User: The target is the copper chaperone PCu(A)C from Acidimicrobiales, possibly just one domain, and the binder is a 92-residue minibinder.

Target: MGRRSLRLGGHVKPARRLTLIAAGAVLAGCAQTANAPSTLTVDRARVGATPAGADAAAYFDIRAGGDDRLTGAVTDAAARASLHEMRDADGGGIMTQVDAVDLPAGIEVRFEPFGDHVMLEDLERDLRPGDNVTITLSFADHASIDVEATVVALVDLAEENR

Starting design: DILEAAEEAAERLREIGKDKLAEAVEEYREFLEEREDEFSEEIKEIIEAALKIIKNNADKINEDRVANEFRKLRGKGPPDPADIYKIFQAIL

This is the structural model for those sequences.
Amino acid sequence: MGRRSLRLGGHVKPARRLTLIAAGAVLAGCAQTANAPSTLTVDRARVGATPAGADAAAYFDIRAGGDDRLTGAVTDAAARASLHEMRDADGGGIMTQVDAVDLPAGIEVRFEPFGDHVMLEDLERDLRPGDNVTITLSFADHASIDVEATVVALVDLAEENR
Amino acid sequence: DILEAAEEAAERLREIGKDKLAEAVEEYREFLEEREDEFSEEIKEIIEAALKIIKNNADKINEDRVANEFRKLRGKGPPDPADIYKIFQAIL
């Protein structure tokens, strides 16, 4: 599930002013008070416990104030990371690697077990329950955010929404 | 016990029509039963946990993906913990 993300009117923000370089028009073509710098929050970041050399899934909830896209992730705990969306299909969901996940304005997008996730590939170390992992998330229209994910046991992840 | 967990997961999967995964789980149960003394208690606990997750979340699981991972795992013989995490990736 992706979220994309808005802004305010006619008043502006230092970062918005710089952004206008590319958007000579962006929304200012819309000279109005509707466009404030979008806020973006990430909550409930957690990663499934996984040994070094294997792949771990990361989960969190993202809410963007304006339309945005999650475009990438990096962490020192893994060689690389990829974004995955769950699509409905026969026999259950099908995981598809994607280049970005949409973050619609004002919609909480949940990355959760059996659903969308970030895969941390080829772990550089064991991730054990209680450990912490810093994941840096990249966005199309927002500065990157560092999140602190707690490592949790896989059975606890599987049962977290029951 | 691990053999009971496998039986219960397969039964649940068949109840909801996921027969391909049920078959793969049944095949793994037979493999476990035949070679149980070759599995460490740690490995059996991890496999049992995976089977309980499958039973409790059977409606959310991609049948083909998980079945394929169980058959690969069986083909490698008694696994170490790293081998088992591919099952969890497929499940979650």

How does the binder sit?

Model: All structures and outcomes here are computed predictions, not measurements. On the binder's third helix, Ile53 meets target Val155 and Ala158, while Asn57 and Lys60 rest on target Phe114. On its fifth, Tyr85 spans target Thr50, Pro51 and Leu154, and Phe88 also touches Leu154. The binder's last residue, Leu92, contacts target Phe114, Leu154 and Ala158 and makes a backbone hydrogen bond with Phe114. Each mutant is compared with the template, the best design so far.

User: What do N62Y, D64N and P81K do?

Model: Together they are expected to enhance affinity, and this mutant becomes the template. Binder residue 62 trades a hydrogen bond to the target's Gly93 backbone for packing on Gly92 and Gly93. Lys81 gains contact with target Pro51, while residue 64 still has no steady partner. No single mutation can take the credit.

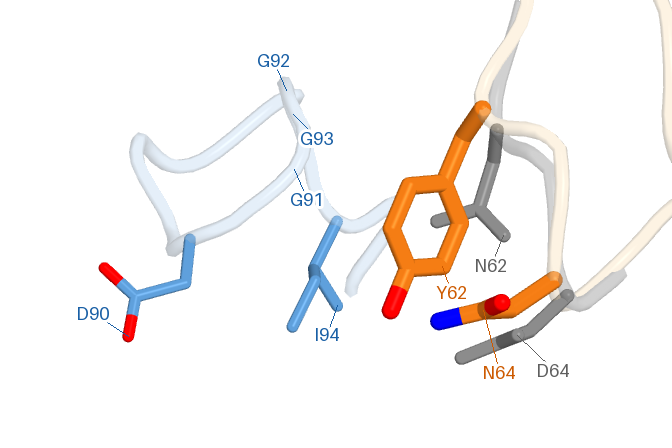
N62Y and D64N near target Asp90 to Ile94, with old side chains gray, new ones orange and target residues blue. Only one of the repeated predictions is pictured each time, with dashes for its possible hydrogen bonds; the text follows the consensus of the predictions, so the two can differ.

User: What about I53Y, K60Q and K81M?

Model: They are predicted to destabilize the complex greatly, leaving no reliable pose. In the template, binder Ile53 fits against target Leu154, Val155 and Ala158. Tyrosine may be too bulky there, though the other mutations alter contacts with target Phe114 and Pro51 too.

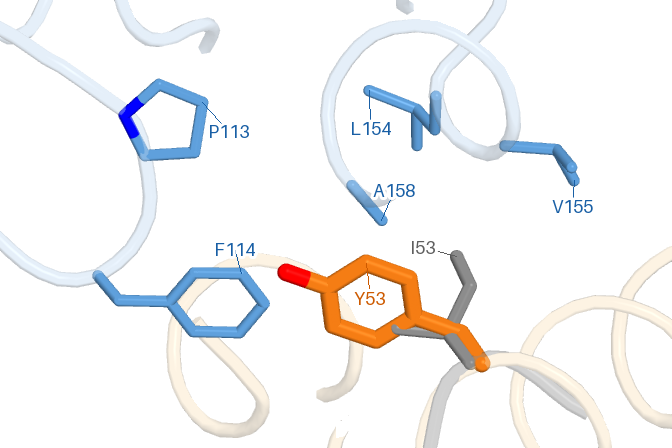
I53Y, overlaid on the earlier pose, near target Leu154, Val155 and Ala158.

User: And N56A, K81R and Y85H?

Model: This mutant is expected to reduce affinity. Binder residue 56 loses its backbone hydrogen bond to target Arg162, and residue 81 leaves target Pro51. His85 reaches target Ala54 and hydrogen-bonds to the Asp55 backbone, but gives up Leu154. Any of these losses could matter.

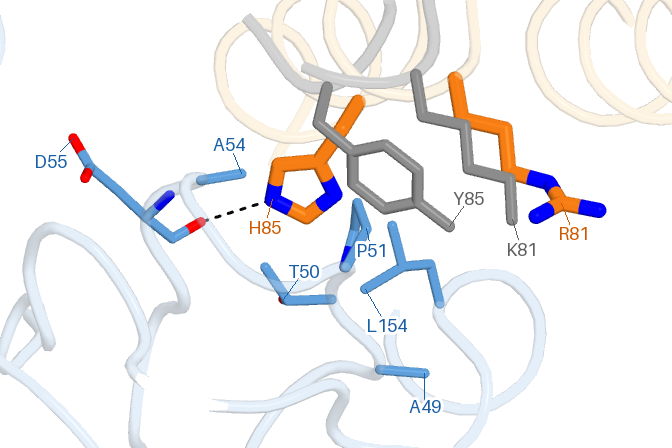
Y85H and K81R near target Thr50, Pro51, Ala54 and Asp55.

User: What does Y85K do alone?

Model: It is predicted to destabilize the complex severely. The binder's ring lay across target Thr50, Pro51 and Leu154, and with lysine no dependable pose emerges. A flexible, charged chain probably cannot replace that broad surface.

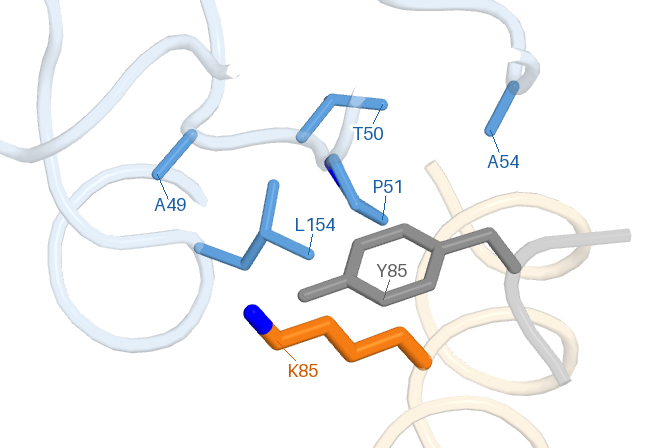
Y85K near target Thr50, Pro51 and Leu154.

User: How does Y62R compare?

Model: Predicted affinity is about unchanged, so the template stays. The binder's arginine contacts target Met86, Ile94 and Met95 instead of Gly92 and Gly93, apparently an even trade.

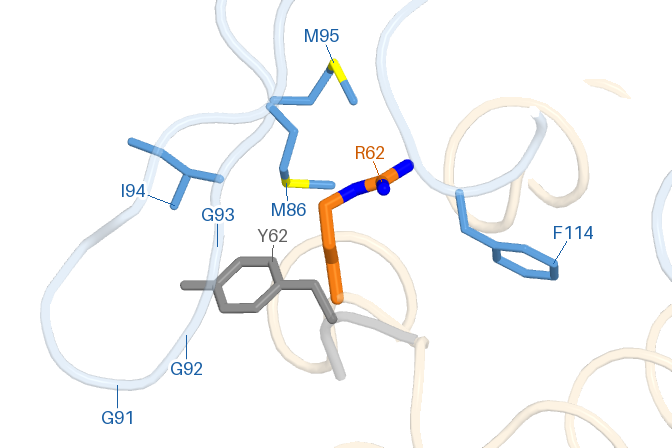
Y62R near target Met86 and Gly91 to Met95.

User: Suppose we combine Y85Q, F88T and L92Q.

Model: That is expected to reduce affinity sharply, and the pose becomes uncertain. All three original binder residues touch target Leu154, so making them polar probably strips away the nonpolar cover of that patch.

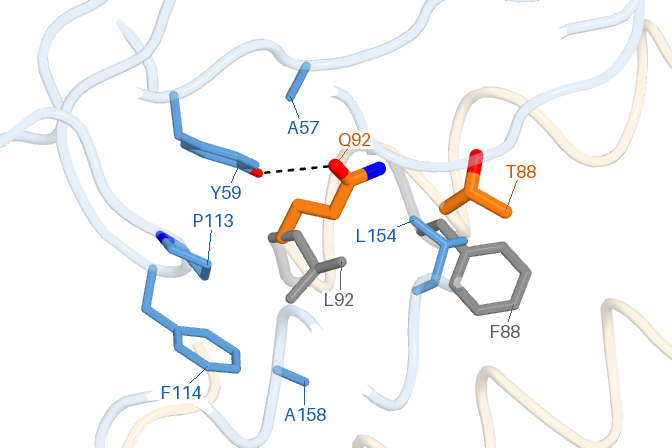
L92Q and F88T near target Phe114, Leu154 and Ala158.

User: What happens with A82G?

Model: The mutation is predicted to destabilize the complex. Binder Ala82 only grazes target Ala54, and glycine loses that touch. The bond from binder Asn56 to target Arg162 also disappears. Glycine's flexibility may loosen the fifth helix.

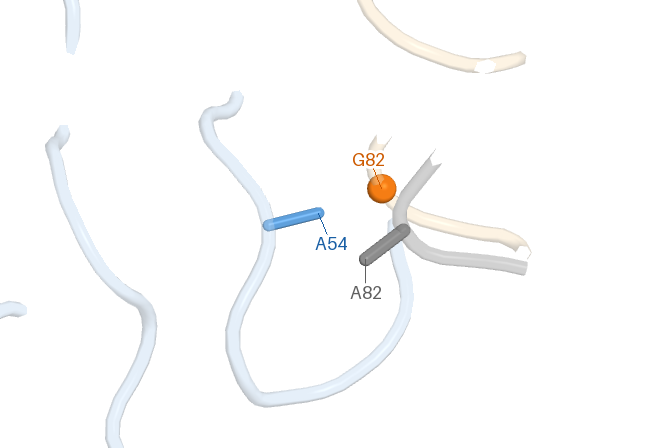
A82G beside target Ala54.

User: And I61V, Y62H and L92I?

Model: They are expected to reduce affinity. Binder Val61 skims target Phe114 as before, and His62 shifts to target Gly93 and Ile94. Ile92 keeps its hold on target Phe114 but loses Leu154 and Ala158, perhaps because isoleucine branches closer to the backbone. Binder Gln89 also leaves target Met119, so the cause is not isolated.

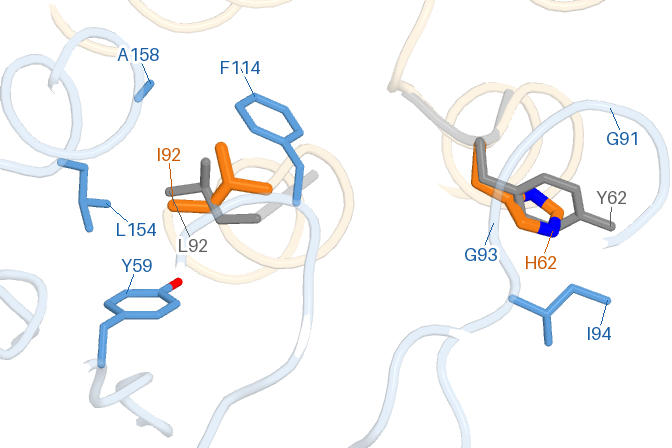
L92I and Y62H near target Gly93, Ile94, Phe114 and Leu154.

User: What comes of N56Y, R65F and A82K?

Model: Little change in affinity is expected, and the template is kept. Binder Tyr56 merely brushes target Arg162, without the hydrogen bond, and residue 65 loses target Met95. Lys82 picks up target Gly53. These changes may offset one another, or each may be minor.

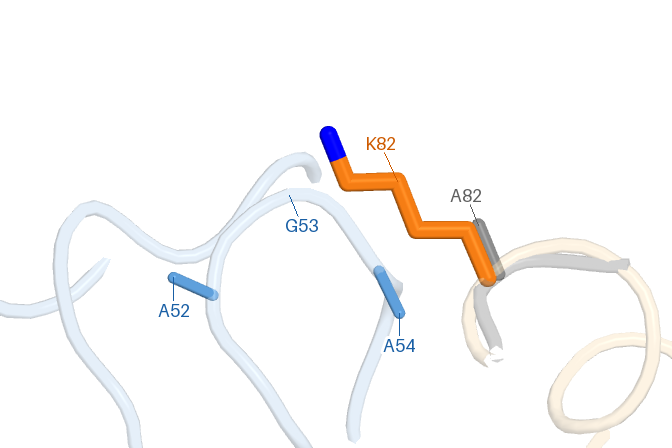
A82K near target Ala52, Gly53 and Ala54.

User: How about Y85L?

Model: It is predicted to destabilize the complex strongly. The binder's leucine keeps target Pro51 but misses Thr50 and Leu154, and binder Gln89 loses target Met119. Being nonpolar seems insufficient here without the ring's reach.

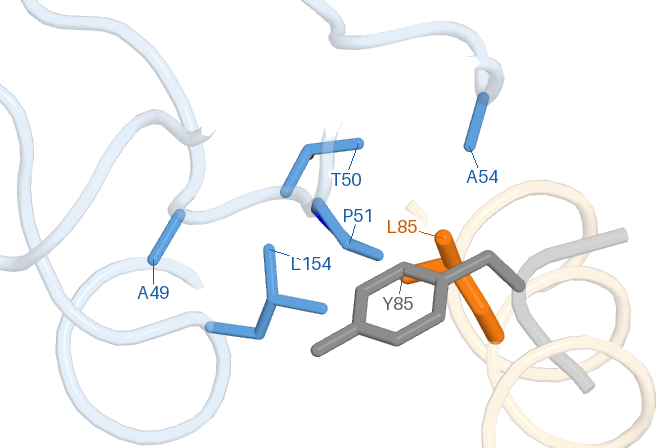
Y85L near target Thr50, Pro51 and Leu154.

User: What do I53K, N56K and I91L give?

Model: Together they are expected to reduce affinity drastically, with no trustworthy pose. Binder Lys53 would bring charge to the nonpolar patch at target Leu154, Val155 and Ala158, and Lys56 might repel target Arg162. Binder Ile91 had only a faint contact with target Phe114.

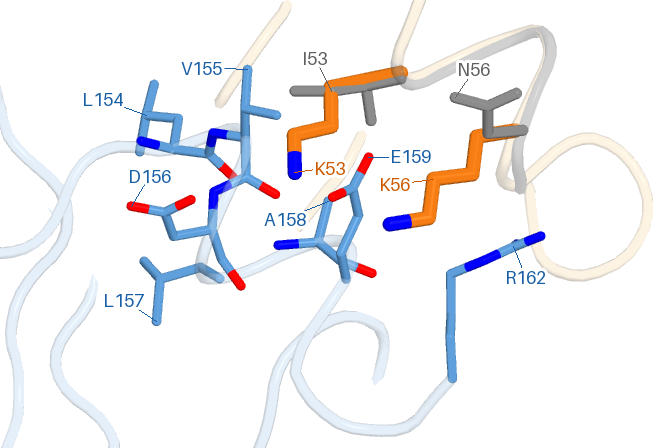
I53K and N56K, overlaid on the earlier pose, near target Leu154 to Glu159 and Arg162.

User: And I53L, A82E and Q89K?

Model: This combination is predicted to destabilize the complex heavily, and its placement is unresolved. Leucine reshapes the binder side chain facing target Leu154, Val155 and Ala158. Binder Glu82 adds charge near target Ala54, and Lys89 replaces a glutamine resting on target Asp55 and Met119. These contacts do not reveal which mutation is responsible.

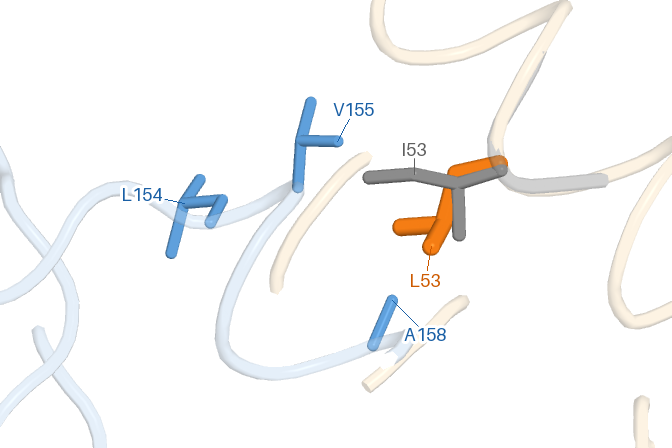
I53L, overlaid on the earlier pose, near target Leu154, Val155 and Ala158.

User: What does Y62S do?

Model: Expected affinity stays about level, and the template stands. Serine just grazes target Gly93, where tyrosine covered Gly92 and Gly93. With arginine also tolerated, the binder's ring here appears dispensable.

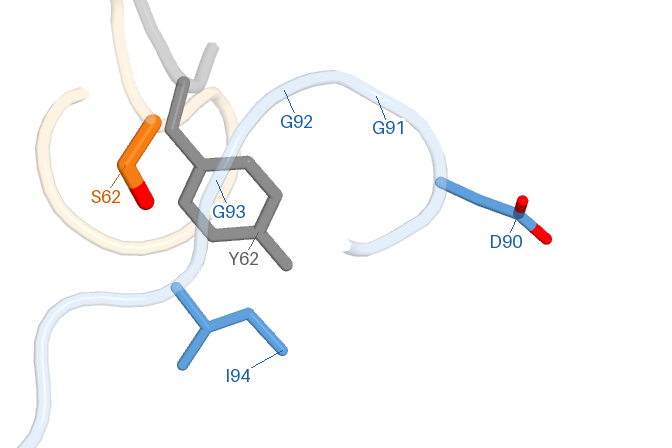
Y62S near target Asp90 to Ile94.

User: What about I53Y, K60M and I91W?

Model: They are expected to reduce affinity steeply, without a credible pose. Larger side chains at binder positions 53 and 91 may crowd target Leu154 and Phe114, while Met60 removes a charge. Every mutant altering Ile53 so far fares badly, though always with other mutations present.

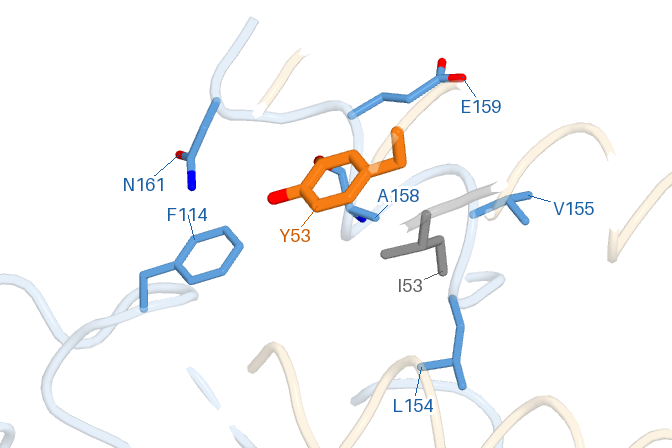
I53Y near target Phe114, Leu154, Val155 and Ala158.

User: And K60R?

Model: This mutation is predicted to stabilize the complex, and it enters the template. Binder Arg60 still lies on target Phe114, but adds hydrogen bonds to the backbone of target Ala158 and Glu160. Its guanidinium group can donate in several directions, which probably explains the gain. It also meets the like-charged target Arg162, but binder Asp59 forms a salt bridge with that residue, perhaps offsetting the repulsion.

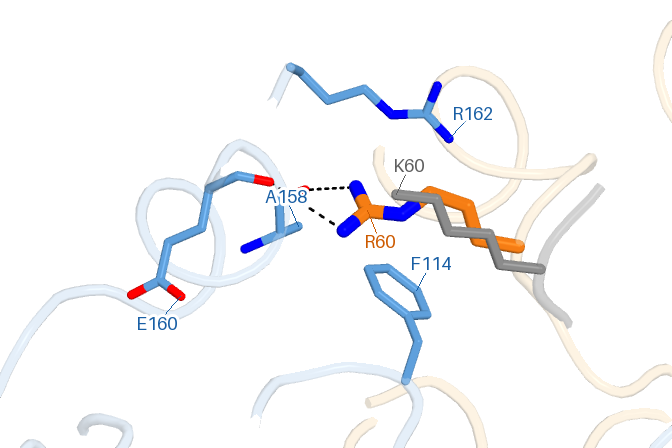
K60R near target Phe114, Ala158, Glu160 and Arg162.

User: What follows from Y62D, I91A and L92I?

Model: They are expected to reduce affinity greatly. The pose shifts, and the binder loses both Arg60 hydrogen bonds and the Asp59 salt bridge. Asp62 moves from target Met86, Gly92 and Gly93 to Ile94 and the Met95 backbone, while Ala91 still skims target Phe114. Ile92 touches target Leu157 but again loses Leu154 and Ala158, suggesting leucine fits better.

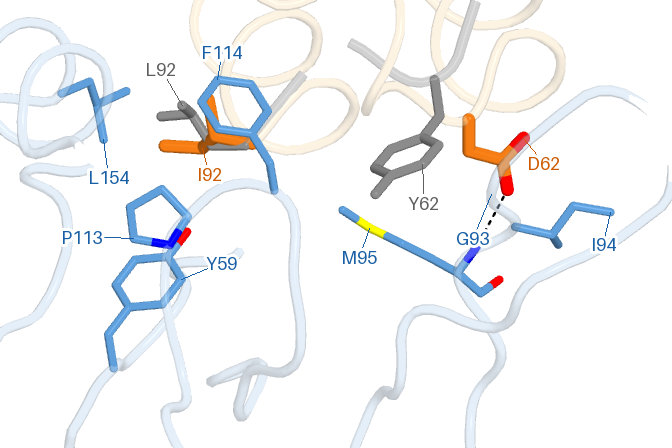
L92I and Y62D near target Ile94, Met95, Phe114 and Leu154.

User: How do N57Y, Y62N and I91T fare?

Model: The mutant is predicted to destabilize the complex substantially. Binder Asn62 regains its bond to target Gly93, and Thr91 stays marginal. Tyr57 extends beyond target Phe114 to Ala158, Glu159 and Arg162, possibly displacing binder Arg60, which swaps its two backbone partners for target Asn161. The Asp59 salt bridge goes too. Extra contacts may cost more valuable ones.

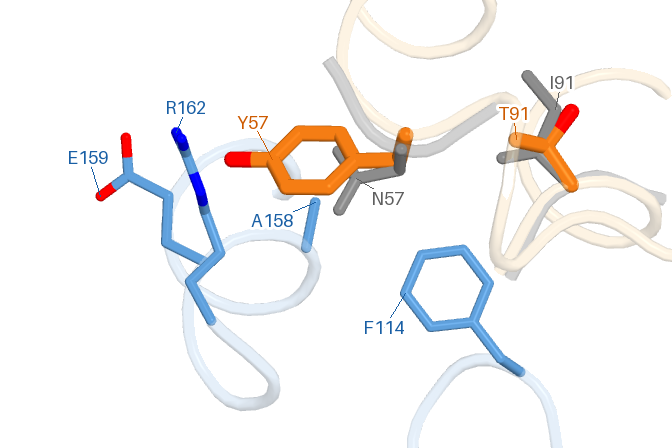
N57Y and I91T near target Phe114, Ala158, Glu159 and Arg162.

User: And E7R, R65A and Q89I?

Model: These are expected to enhance affinity, and they join the template. Binder Ile89 gives up target Met119 and a hydrogen bond to the Asp55 backbone, and packs along Asp55, Ala56 and Ala57. Binder Tyr62 gains target Phe114, and Tyr85 gains target Ala54. Ala65 loses target Met95, and residue 7 has no steady contact either way. Nonpolar packing by Ile89 is a plausible cause, but it is not isolated.

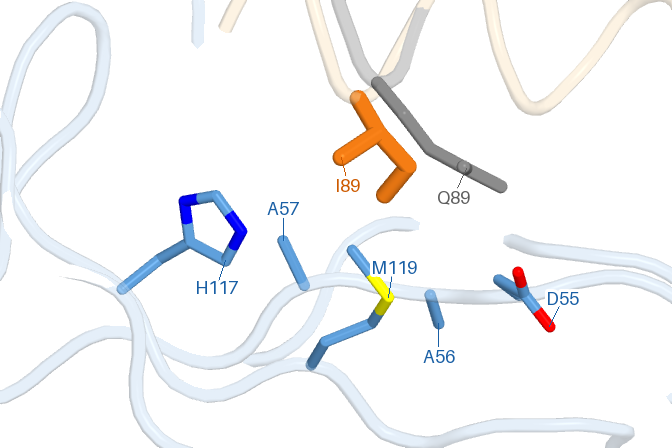
Q89I near target Asp55, Ala56, Ala57 and Met119.

User: Which design is best overall?

Model: That latest template, carrying E7R, K60R, N62Y, D64N, R65A, P81K and Q89I. Its interface is confidently modelled, and its predicted affinity is far above the starting design's.

Final design: DILEAAREAAERLREIGKDKLAEAVEEYREFLEEREDEFSEEIKEIIEAALKIIKNNADRIYENAVANEFRKLRGKGPPDKADIYKIFIAIL

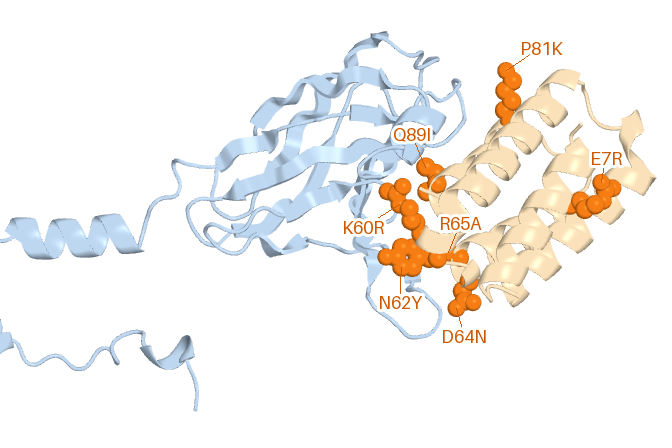
The final complex, with target pale blue, binder pale orange and side chains differing from the start as orange spheres.

User: What does this target want from a binder?

Model: The predictions favor nonpolar cover for target Phe114, Leu154 and Ala158, supplied by binder Ile53, Phe88 and Leu92, though the evidence for these comes from combined mutations. Single mutations support tyrosine at binder position 85, bridging target Pro51 and Leu154, and arginine at 60, bonding to the target backbone at Ala158 and Glu160. Binder Lys81 and Ile89 appear to suit target Pro51 and the Asp55 to Ala57 stretch, while position 62 accepts tyrosine, arginine or serine.

The predictions argue against lysine or leucine at binder position 85 and glycine at 82. More tentatively, they disfavor replacing Ile53, putting polar residues against target Leu154, using isoleucine at 92, and adding bulk at 57 that could disturb Arg60.